A nanobody against a DnaB helicase-like protein from Morganellaceae

The starting design was a nanobody that sat on a mostly helical surface of a DnaB helicase-like protein from Morganellaceae, touching it chiefly through CDR2 and CDR3. Every structure and binding outcome described here was computed rather than measured.

Target sequence, possibly a single domain: MNVYDLEMAVISGLLSGGATPDAYDVLAILPDEAFSSVHLRRVYGEIKKQALSSAIIDPFFIADAMGEERGILANLLELAKTPVWRANLKGYAEKVMRYWRVRQVTDLINRYQQELCSDF

Starting nanobody: QVQLQESGGGSVQAGGSLRLSCVASGSISSFYSVDWYRQAPGKQRELVAGIFKPWFTLYGDFVKGRFTISRDNAKNTVYLQMDSLKPEDTAVYYCAAEKLDGGIDPYKYWGHGTQVTVSS

The predicted pose of the binder on its target:
Amino acid sequence: MNVYDLEMAVISGLLSGGATPDAYDVLAILPDEAFSSVHLRRVYGEIKKQALSSAIIDPFFIADAMGEERGILANLLELAKTPVWRANLKGYAEKVMRYWRVRQVTDLINRYQQELCSDF
Amino acid sequence: QVQLQESGGGSVQAGGSLRLSCVASGSISSFYSVDWYRQAPGKQRELVAGIFKPWFTLYGDFVKGRFTISRDNAKNTVYLQMDSLKPEDTAVYYCAAEKLDGGIDPYKYWGHGTQVTVSS
């Protein structure tokens, strides 16, 4: 299972499971920037916003809030079909966090290398 | 390894249309995402449109239905159809693609960019 499969599993688990205690545990620990996919990050941000403001996680409300983007509801319903064991939602989120930690270290190293090269 | 080549930029009057193309040297089916970004002088690079997996599309808020992203796997090309262009759309437009290396981090590949200029 690669990083995008894990990110999709988190989103699918939230969309299909709704606003459960496990969902709120994930929302408390997993920041938006932990998602490597800009697409999944934007969906996750809207899920978090509605869960915290309205205690609802529902693809129809999320699609409505994400506006008039073409096919957004169909995209969300397709994401919700991603096979997941919902009992593992927190486990998926923890693995996404670990990939994010690795990316942060890698990005830091690359930035320092760029700075050293730009002095030439 | 992967090279991305943008084309289709140029000058157009406000209200006009342009179609940008992004041709990849490798198979675009191997990428998790192919996206268009833009950057005007002195501004941060921003997402214009993207395709995550072959079916999930996303647009920047400023697009408001004016642009359409699509892909043609047979031609190994992603298109950005830009309609109802405004002077504020003037920027360098970049194609970006992501694929996994070893399942740890996405690698993001960038094209060289194509200039789009929209006159009043």

With each chain numbered sequentially, the binder's Phe52, Phe56 and Leu58 gathered around target His39, and framework Asp61 formed a salt bridge with target Arg42. Binder Tyr32, Glu98, Leu100 and Pro106 met target Tyr4.

The first candidate put glutamate in place of Gly103 and arginine in place of Lys108, both in CDR3, and was predicted to be advantageous. Where glycine had made no lasting contact, Glu103 lay against target Asn2 and formed a backbone-to-backbone hydrogen bond with target Val3, possibly anchoring the loop. Neither residue at 108 engaged the target. This became the working design.

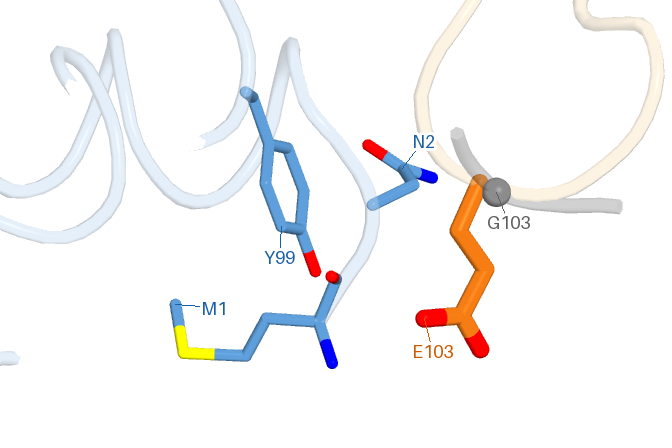
Glutamate in place of Gly103 is shown by target Met1, Asn2 and Tyr99, with the old residue gray, the new orange and the target blue. Dashes in these pictures mark polar contacts in a single prediction; the discussion ignores those that don't recur across predictions.

Phenylalanine in place of Leu100, leucine in place of Glu103 and arginine in place of Ile104 were expected to hurt badly. The original residues had covered target Asn2, Val3, Tyr4, Tyr99 and Val102. No reliable complex emerged; added bulk and charge may have suited this partly nonpolar patch poorly.

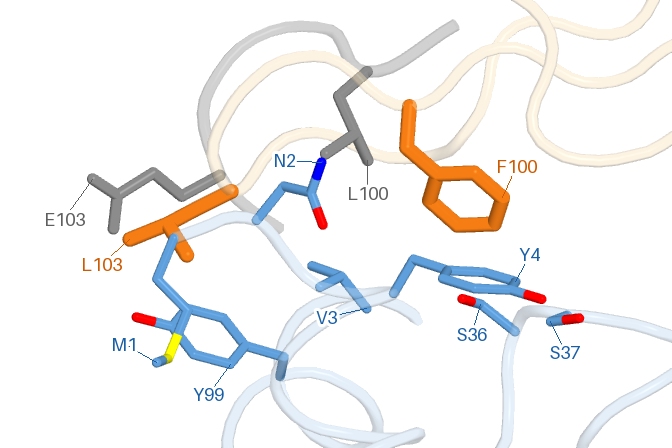
Phenylalanine in place of Leu100 and leucine in place of Glu103 appear by target Asn2, Val3 and Tyr4.

With arginine in place of Phe56 and asparagine in place of Ile104, the nanobody was far less likely to bind, by the model, and could not be placed with confidence. Phe56 had rested on target His39, Val43 and Asn75, and Ile104 on target Tyr99 and Val102, so polar replacements probably sacrificed hydrophobic packing.

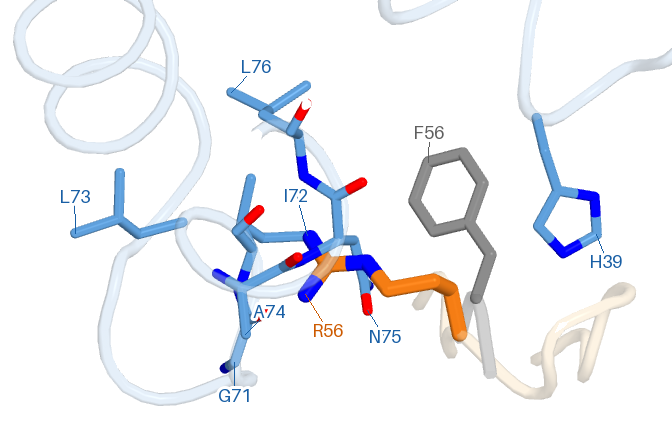
Arginine in place of Phe56 is laid onto the earlier pose near target His39, Ile72 and Asn75.

Leucine in place of Phe31, phenylalanine in place of Trp55 and isoleucine in place of Asp105 were predicted to be tolerated, but were not kept. Position 31 in CDR1 made no steady contact either way. Trp55 had leaned on target Glu78 and Leu79, whereas the smaller ring only grazed Asn75 and Glu78. Binder position 105 switched from target Arg103 to Thr106.

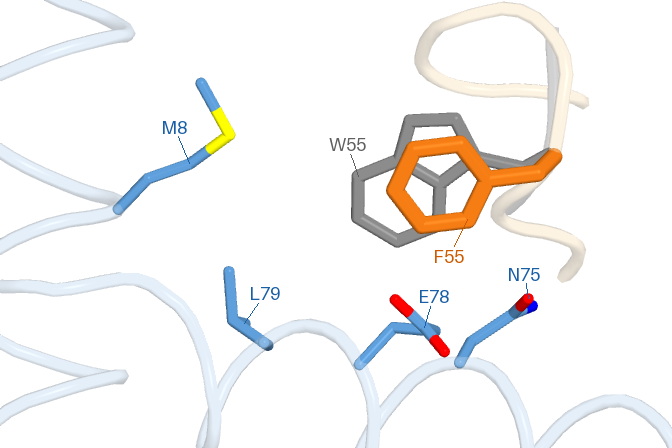
Phenylalanine in place of Trp55 appears by target Asn75, Glu78 and Leu79.

Serine in place of Gly50, phenylalanine in place of Glu103 and tyrosine in place of Asp105 were predicted to diminish binding sharply. Gly50, in CDR2, had made a backbone hydrogen bond to target His39, while the other two met target Asn2, Val3 and Arg103. Crowding was plausible, but there was no dependable pose to confirm it.

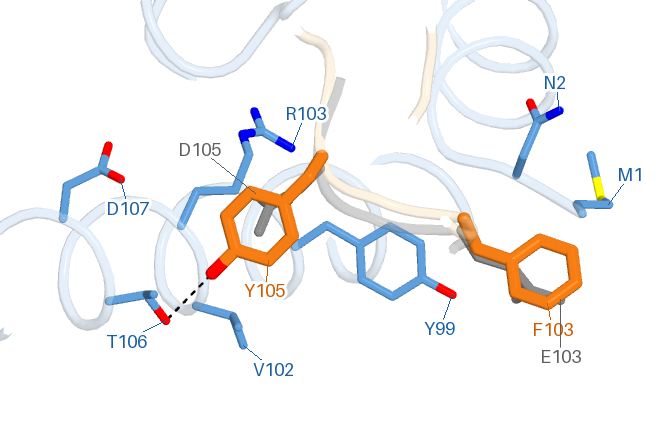
Tyrosine in place of Asp105 and phenylalanine in place of Glu103 appear by target Asn2, Tyr99 and Arg103.

Glycine in place of Phe52 with lysine in place of Leu100 was predicted to be severely damaging. Phe52 had spanned target Tyr4, Met8, Ser37, His39 and Leu40, and Leu100 had also touched Tyr4. Losing so much nonpolar surface may explain why the model found no convincing arrangement.

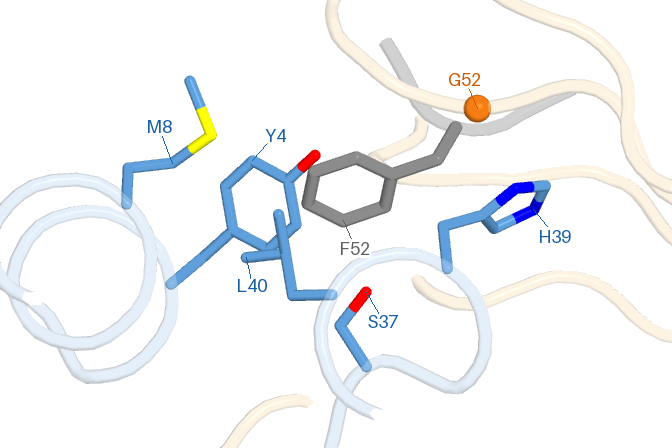
Glycine in place of Phe52 is shown with target Tyr4, His39 and Leu40.

Glutamate in place of Asp35 and tyrosine in place of Trp55 were expected to hurt greatly. Asp35, in CDR1, had only brushed target His39, and Trp55 had covered target Glu78 and Leu79. The complex became uncertain, which these contacts did not readily explain for such conservative mutations.

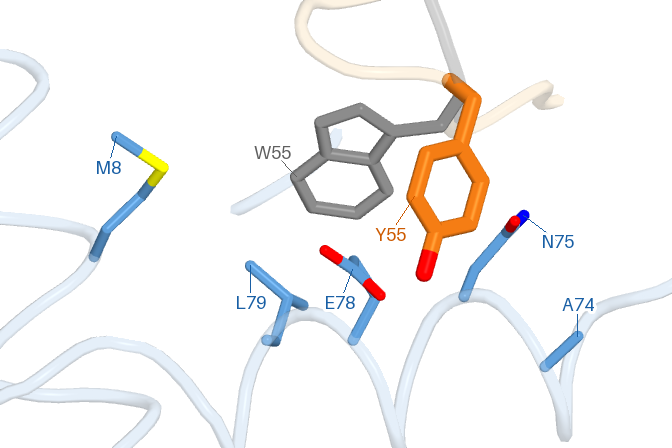
Tyrosine in place of Trp55 is laid onto the earlier pose near target Glu78 and Leu79.

Threonine in place of Tyr59 and phenylalanine in place of Ile104 made binding less likely, by the model. Position 59 in CDR2 traded a backbone hydrogen bond to target Arg42 for a hydrogen bond to Glu69. Phe104 kept target Tyr99 but left Val102 for Asn2, suggesting that the ring fitted differently from a branched chain. Binder Thr57 and Asp105 also lost their contacts with target Asn75 and Arg103.

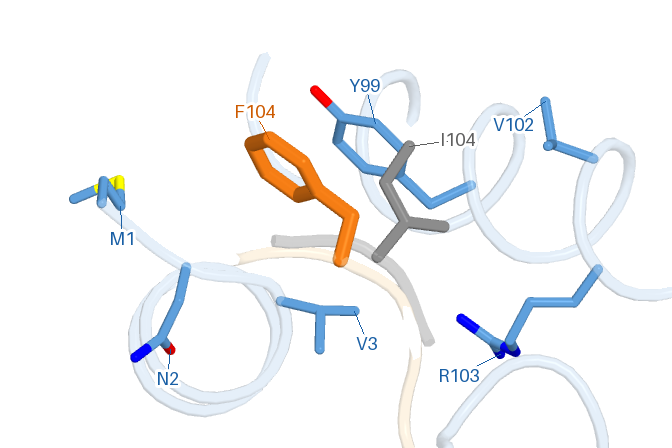
Phenylalanine in place of Ile104 appears by target Asn2, Tyr99 and Val102.

Alanine in place of Ser33 and glycine in place of Pro54 were predicted to boost binding, and both joined the working design. Neither position held a steady target contact before or after. Nearby, however, binder Lys53 reached target Met8, and binder Phe56 gained a backbone hydrogen bond to target His39. Removing the rigid proline may have let CDR2 settle, though the CDR1 alanine could also have contributed.

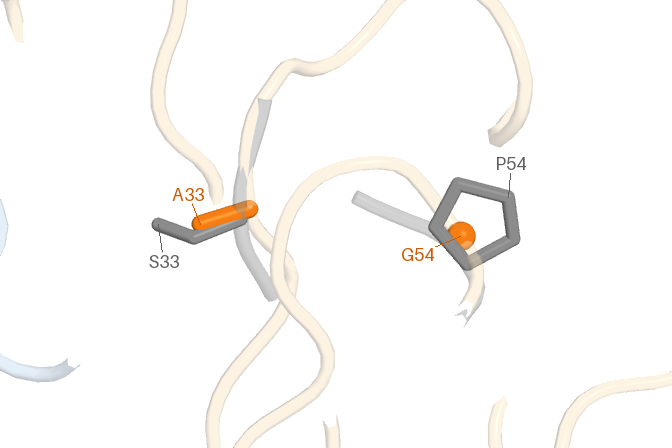
Alanine in place of Ser33 and glycine in place of Pro54 are shown with no target residue close enough to draw.

Aspartate in place of Gly50 and glutamate in place of Tyr59 were predicted to be highly damaging. These positions had made backbone hydrogen bonds to target His39 and Arg42. No trustworthy pose remained, perhaps because the new charges were costly to bury.

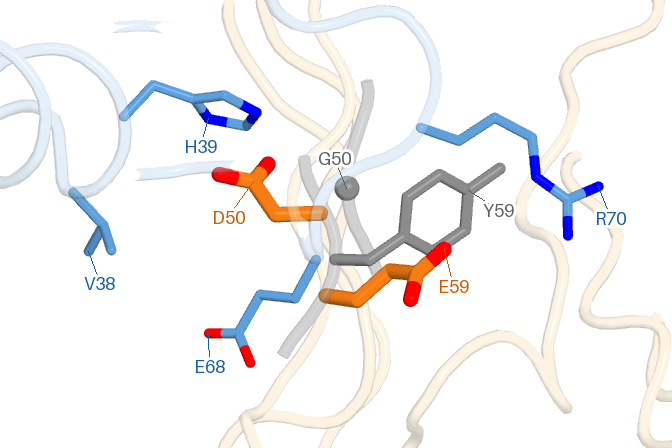
Glutamate in place of Tyr59 and aspartate in place of Gly50 appear by target His39, Glu68 and Arg70.

Glutamate in place of both Asp35 and Tyr59 left the nanobody much less likely to bind, by the model. The former had lain at the edge of target His39 and the latter had bonded to target Arg42. Without a credible new structure, the cause stayed unclear.

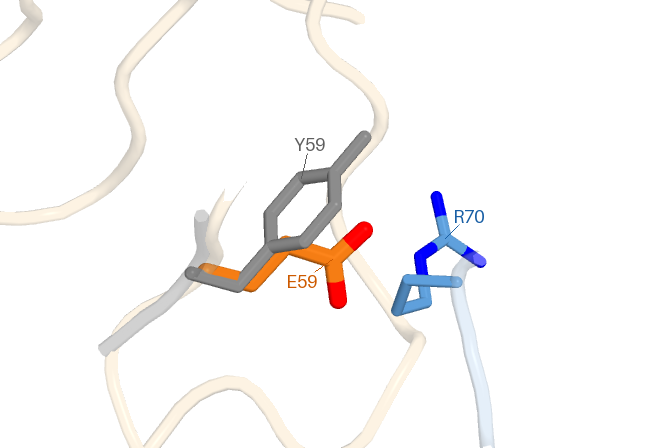
Glutamate in place of Tyr59 is laid onto the earlier pose near target Arg70.

Aspartate in place of Tyr32, with isoleucine in place of both Thr57 and Asp105, was expected to help, and all three entered the working design. Asp32 stayed against target Tyr4 but lacked the tyrosine's hydrogen bond to Asn2. Ile57 preserved the backbone bond to target Asn75. Ile105 exchanged target Arg103 for Thr106, whose methyl group may suit a nonpolar neighbor. No single mutation could be credited, and Ile105 had already appeared in a candidate that was merely tolerated.

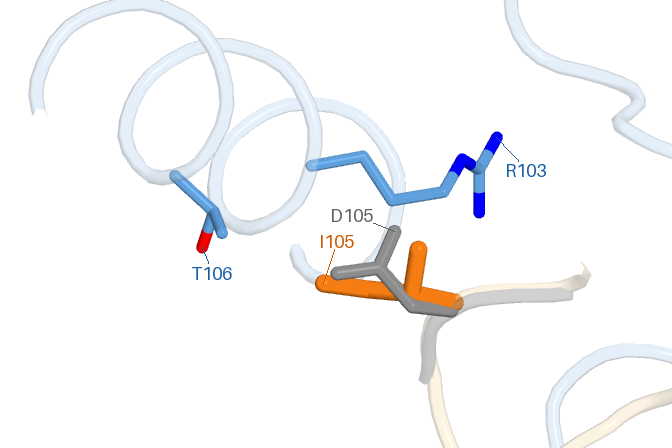
Isoleucine in place of Asp105 is shown with target Arg103 and Thr106.

Serine in place of Asp32 and aspartate in place of Gly50 were predicted to diminish binding greatly. Ser32 added a hydrogen bond to target Tyr4, though binder Lys53 lost its contact with that ring. Asp50 kept the backbone bond to target His39 and added packing and another hydrogen bond. Those gains did not explain the result; burying a carboxylate may have cost more than they returned.

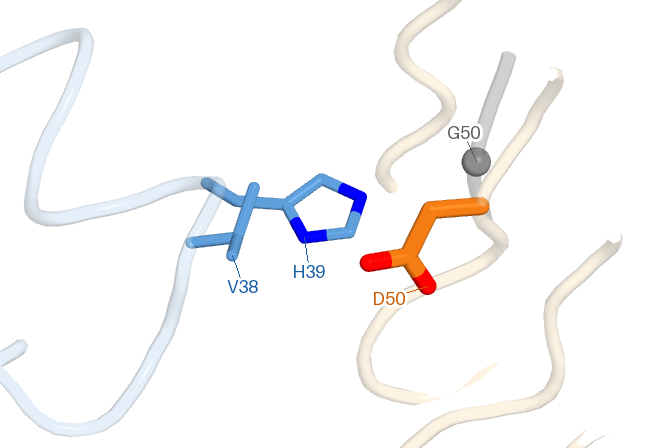
Aspartate in place of Gly50 appears by target Val38 and His39.

Lysine in place of Asp32 and valine in place of Ile104 were expected to hurt. Both retained their target partners, Tyr4 for Lys32 and Tyr99 and Val102 for Val104. Binder Lys53 moved from target Tyr4 to Met8 and a salt bridge with Asp5. The shorter valine may have filled its site less well, but the contacts gave no clear answer.

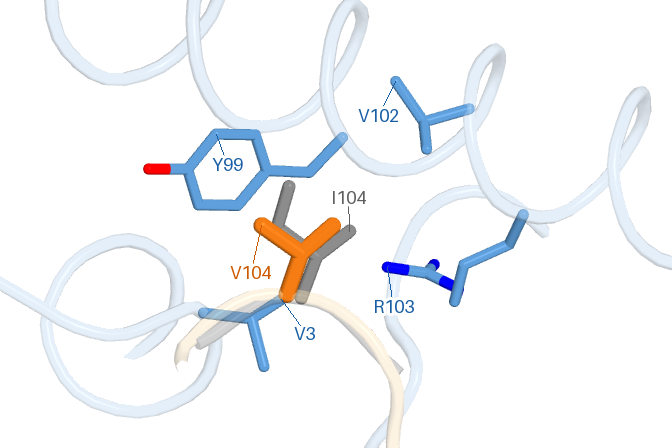
Valine in place of Ile104 is shown with target Tyr99 and Val102.

A candidate with asparagine in place of Gly50 and tryptophan in place of Ile57 was far less likely to bind, by the model. Trp57 kept the backbone bond to target Asn75. Asn50 touched and hydrogen-bonded to target His39, but the backbone bonds from binder positions 50 and 56 to that histidine disappeared, as though the new side chain had intruded.

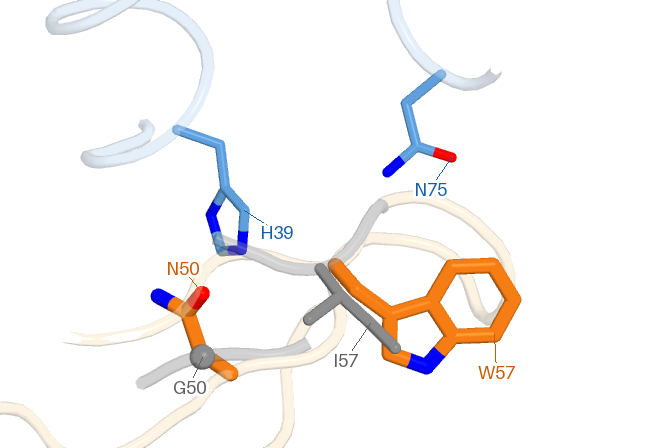
Tryptophan in place of Ile57 and asparagine in place of Gly50 appear by target His39 and Asn75.

Leucine in place of Phe52 and valine in place of Ile104 were predicted to be very damaging. Val104 kept the same partners, whereas Leu52 held target His39 and Leu40, gained Met8 and lost Tyr4 and Ser37. Binder Gly50 and Phe56 also lost their backbone bonds to target His39. The broad aromatic ring may have been needed to bridge this site.

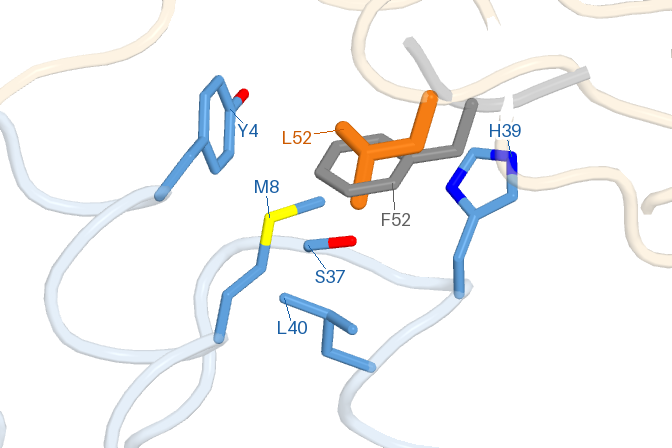
Leucine in place of Phe52 is shown with target Tyr4, Met8, Ser37, His39 and Leu40.

Tyrosine in place of Phe56 and isoleucine in place of Leu58 were predicted to diminish binding. Tyr56 lost target Val43, Ile72 and the backbone bond to His39, perhaps because its hydroxyl was unwelcome among nonpolar side chains. Ile58 still met target His39 but no longer reached Arg42.

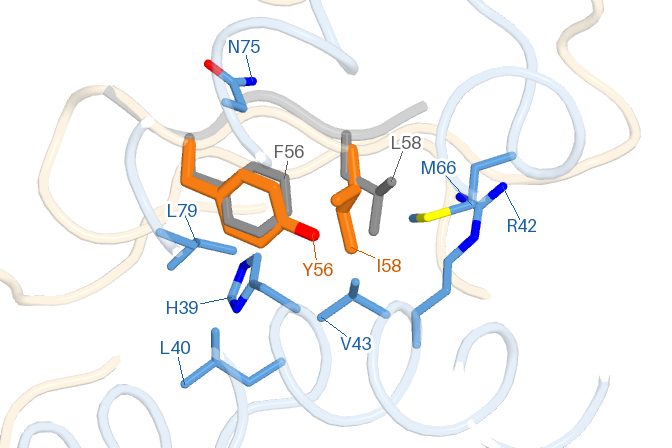
Tyrosine in place of Phe56 and isoleucine in place of Leu58 appear by target His39, Arg42 and Val43.

Glutamate in place of Asp35 and threonine in place of Gly50 were expected to hurt severely. Position 35 lost its light contact with target His39, while Thr50 pressed against that histidine without glycine's backbone bond, again suggesting limited room. Binder Ile105 also parted from target Thr106.

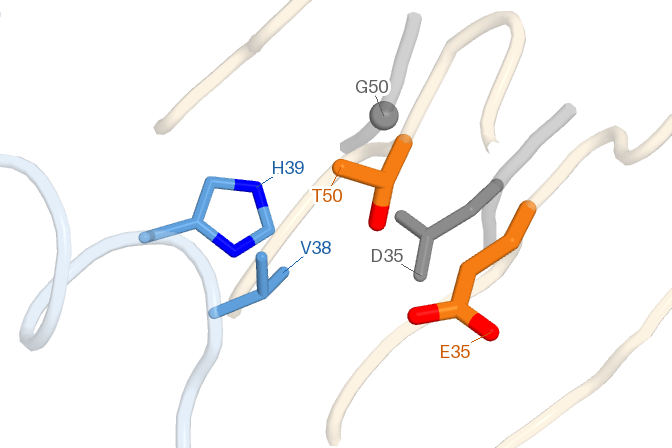
Threonine in place of Gly50 and glutamate in place of Asp35 appear by target Val38 and His39.

The best design carried Asp32, Ala33, Gly54, Ile57, Glu103, Ile105 and Arg108. By the model, it was far more likely to bind than the starting nanobody, and its interface was predicted with confidence.

Final nanobody: QVQLQESGGGSVQAGGSLRLSCVASGSISSFDAVDWYRQAPGKQRELVAGIFKGWFILYGDFVKGRFTISRDNAKNTVYLQMDSLKPEDTAVYYCAAEKLDGEIIPYRYWGHGTQVTVSS

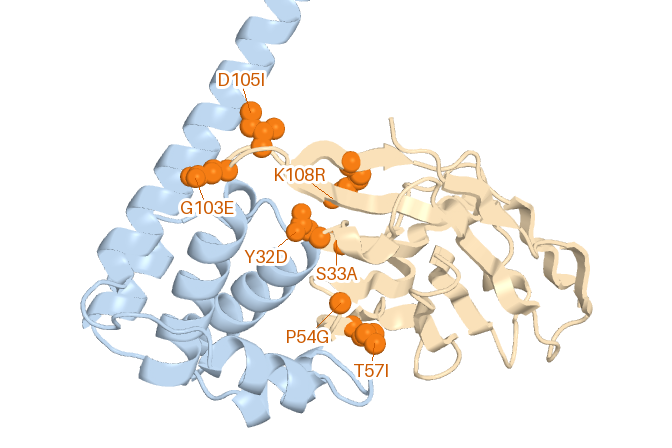
The final complex is shown with the target pale blue, the binder pale orange and side chains that differ from the start as orange spheres.

The predictions favored a binder that enclosed target His39 with CDR2, using phenylalanine at 52 and 56, leucine at 58 and no side chain at 50. Around this core, binder Trp55 covered target Glu78 and Leu79, and binder Asp61 paired with target Arg42. In CDR3, the favored arrangement had Glu98 hydrogen-bonding to target Tyr4, Leu100 and Pro106 against that ring, Glu103 bonding through its backbone to target Val3, and nonpolar isoleucines at 104 and 105 along the target helix from Tyr99 to Thr106. Small residues at binder positions 33 and 54 were favored as a pair.

The predictions argued against any tested side chain at binder position 50, glutamate at 35 or 59, and replacement of Phe52, Phe56, Leu100 or Ile104. Because mutations always came in groups, these preferences remained inferences, strongest where different combinations fared alike.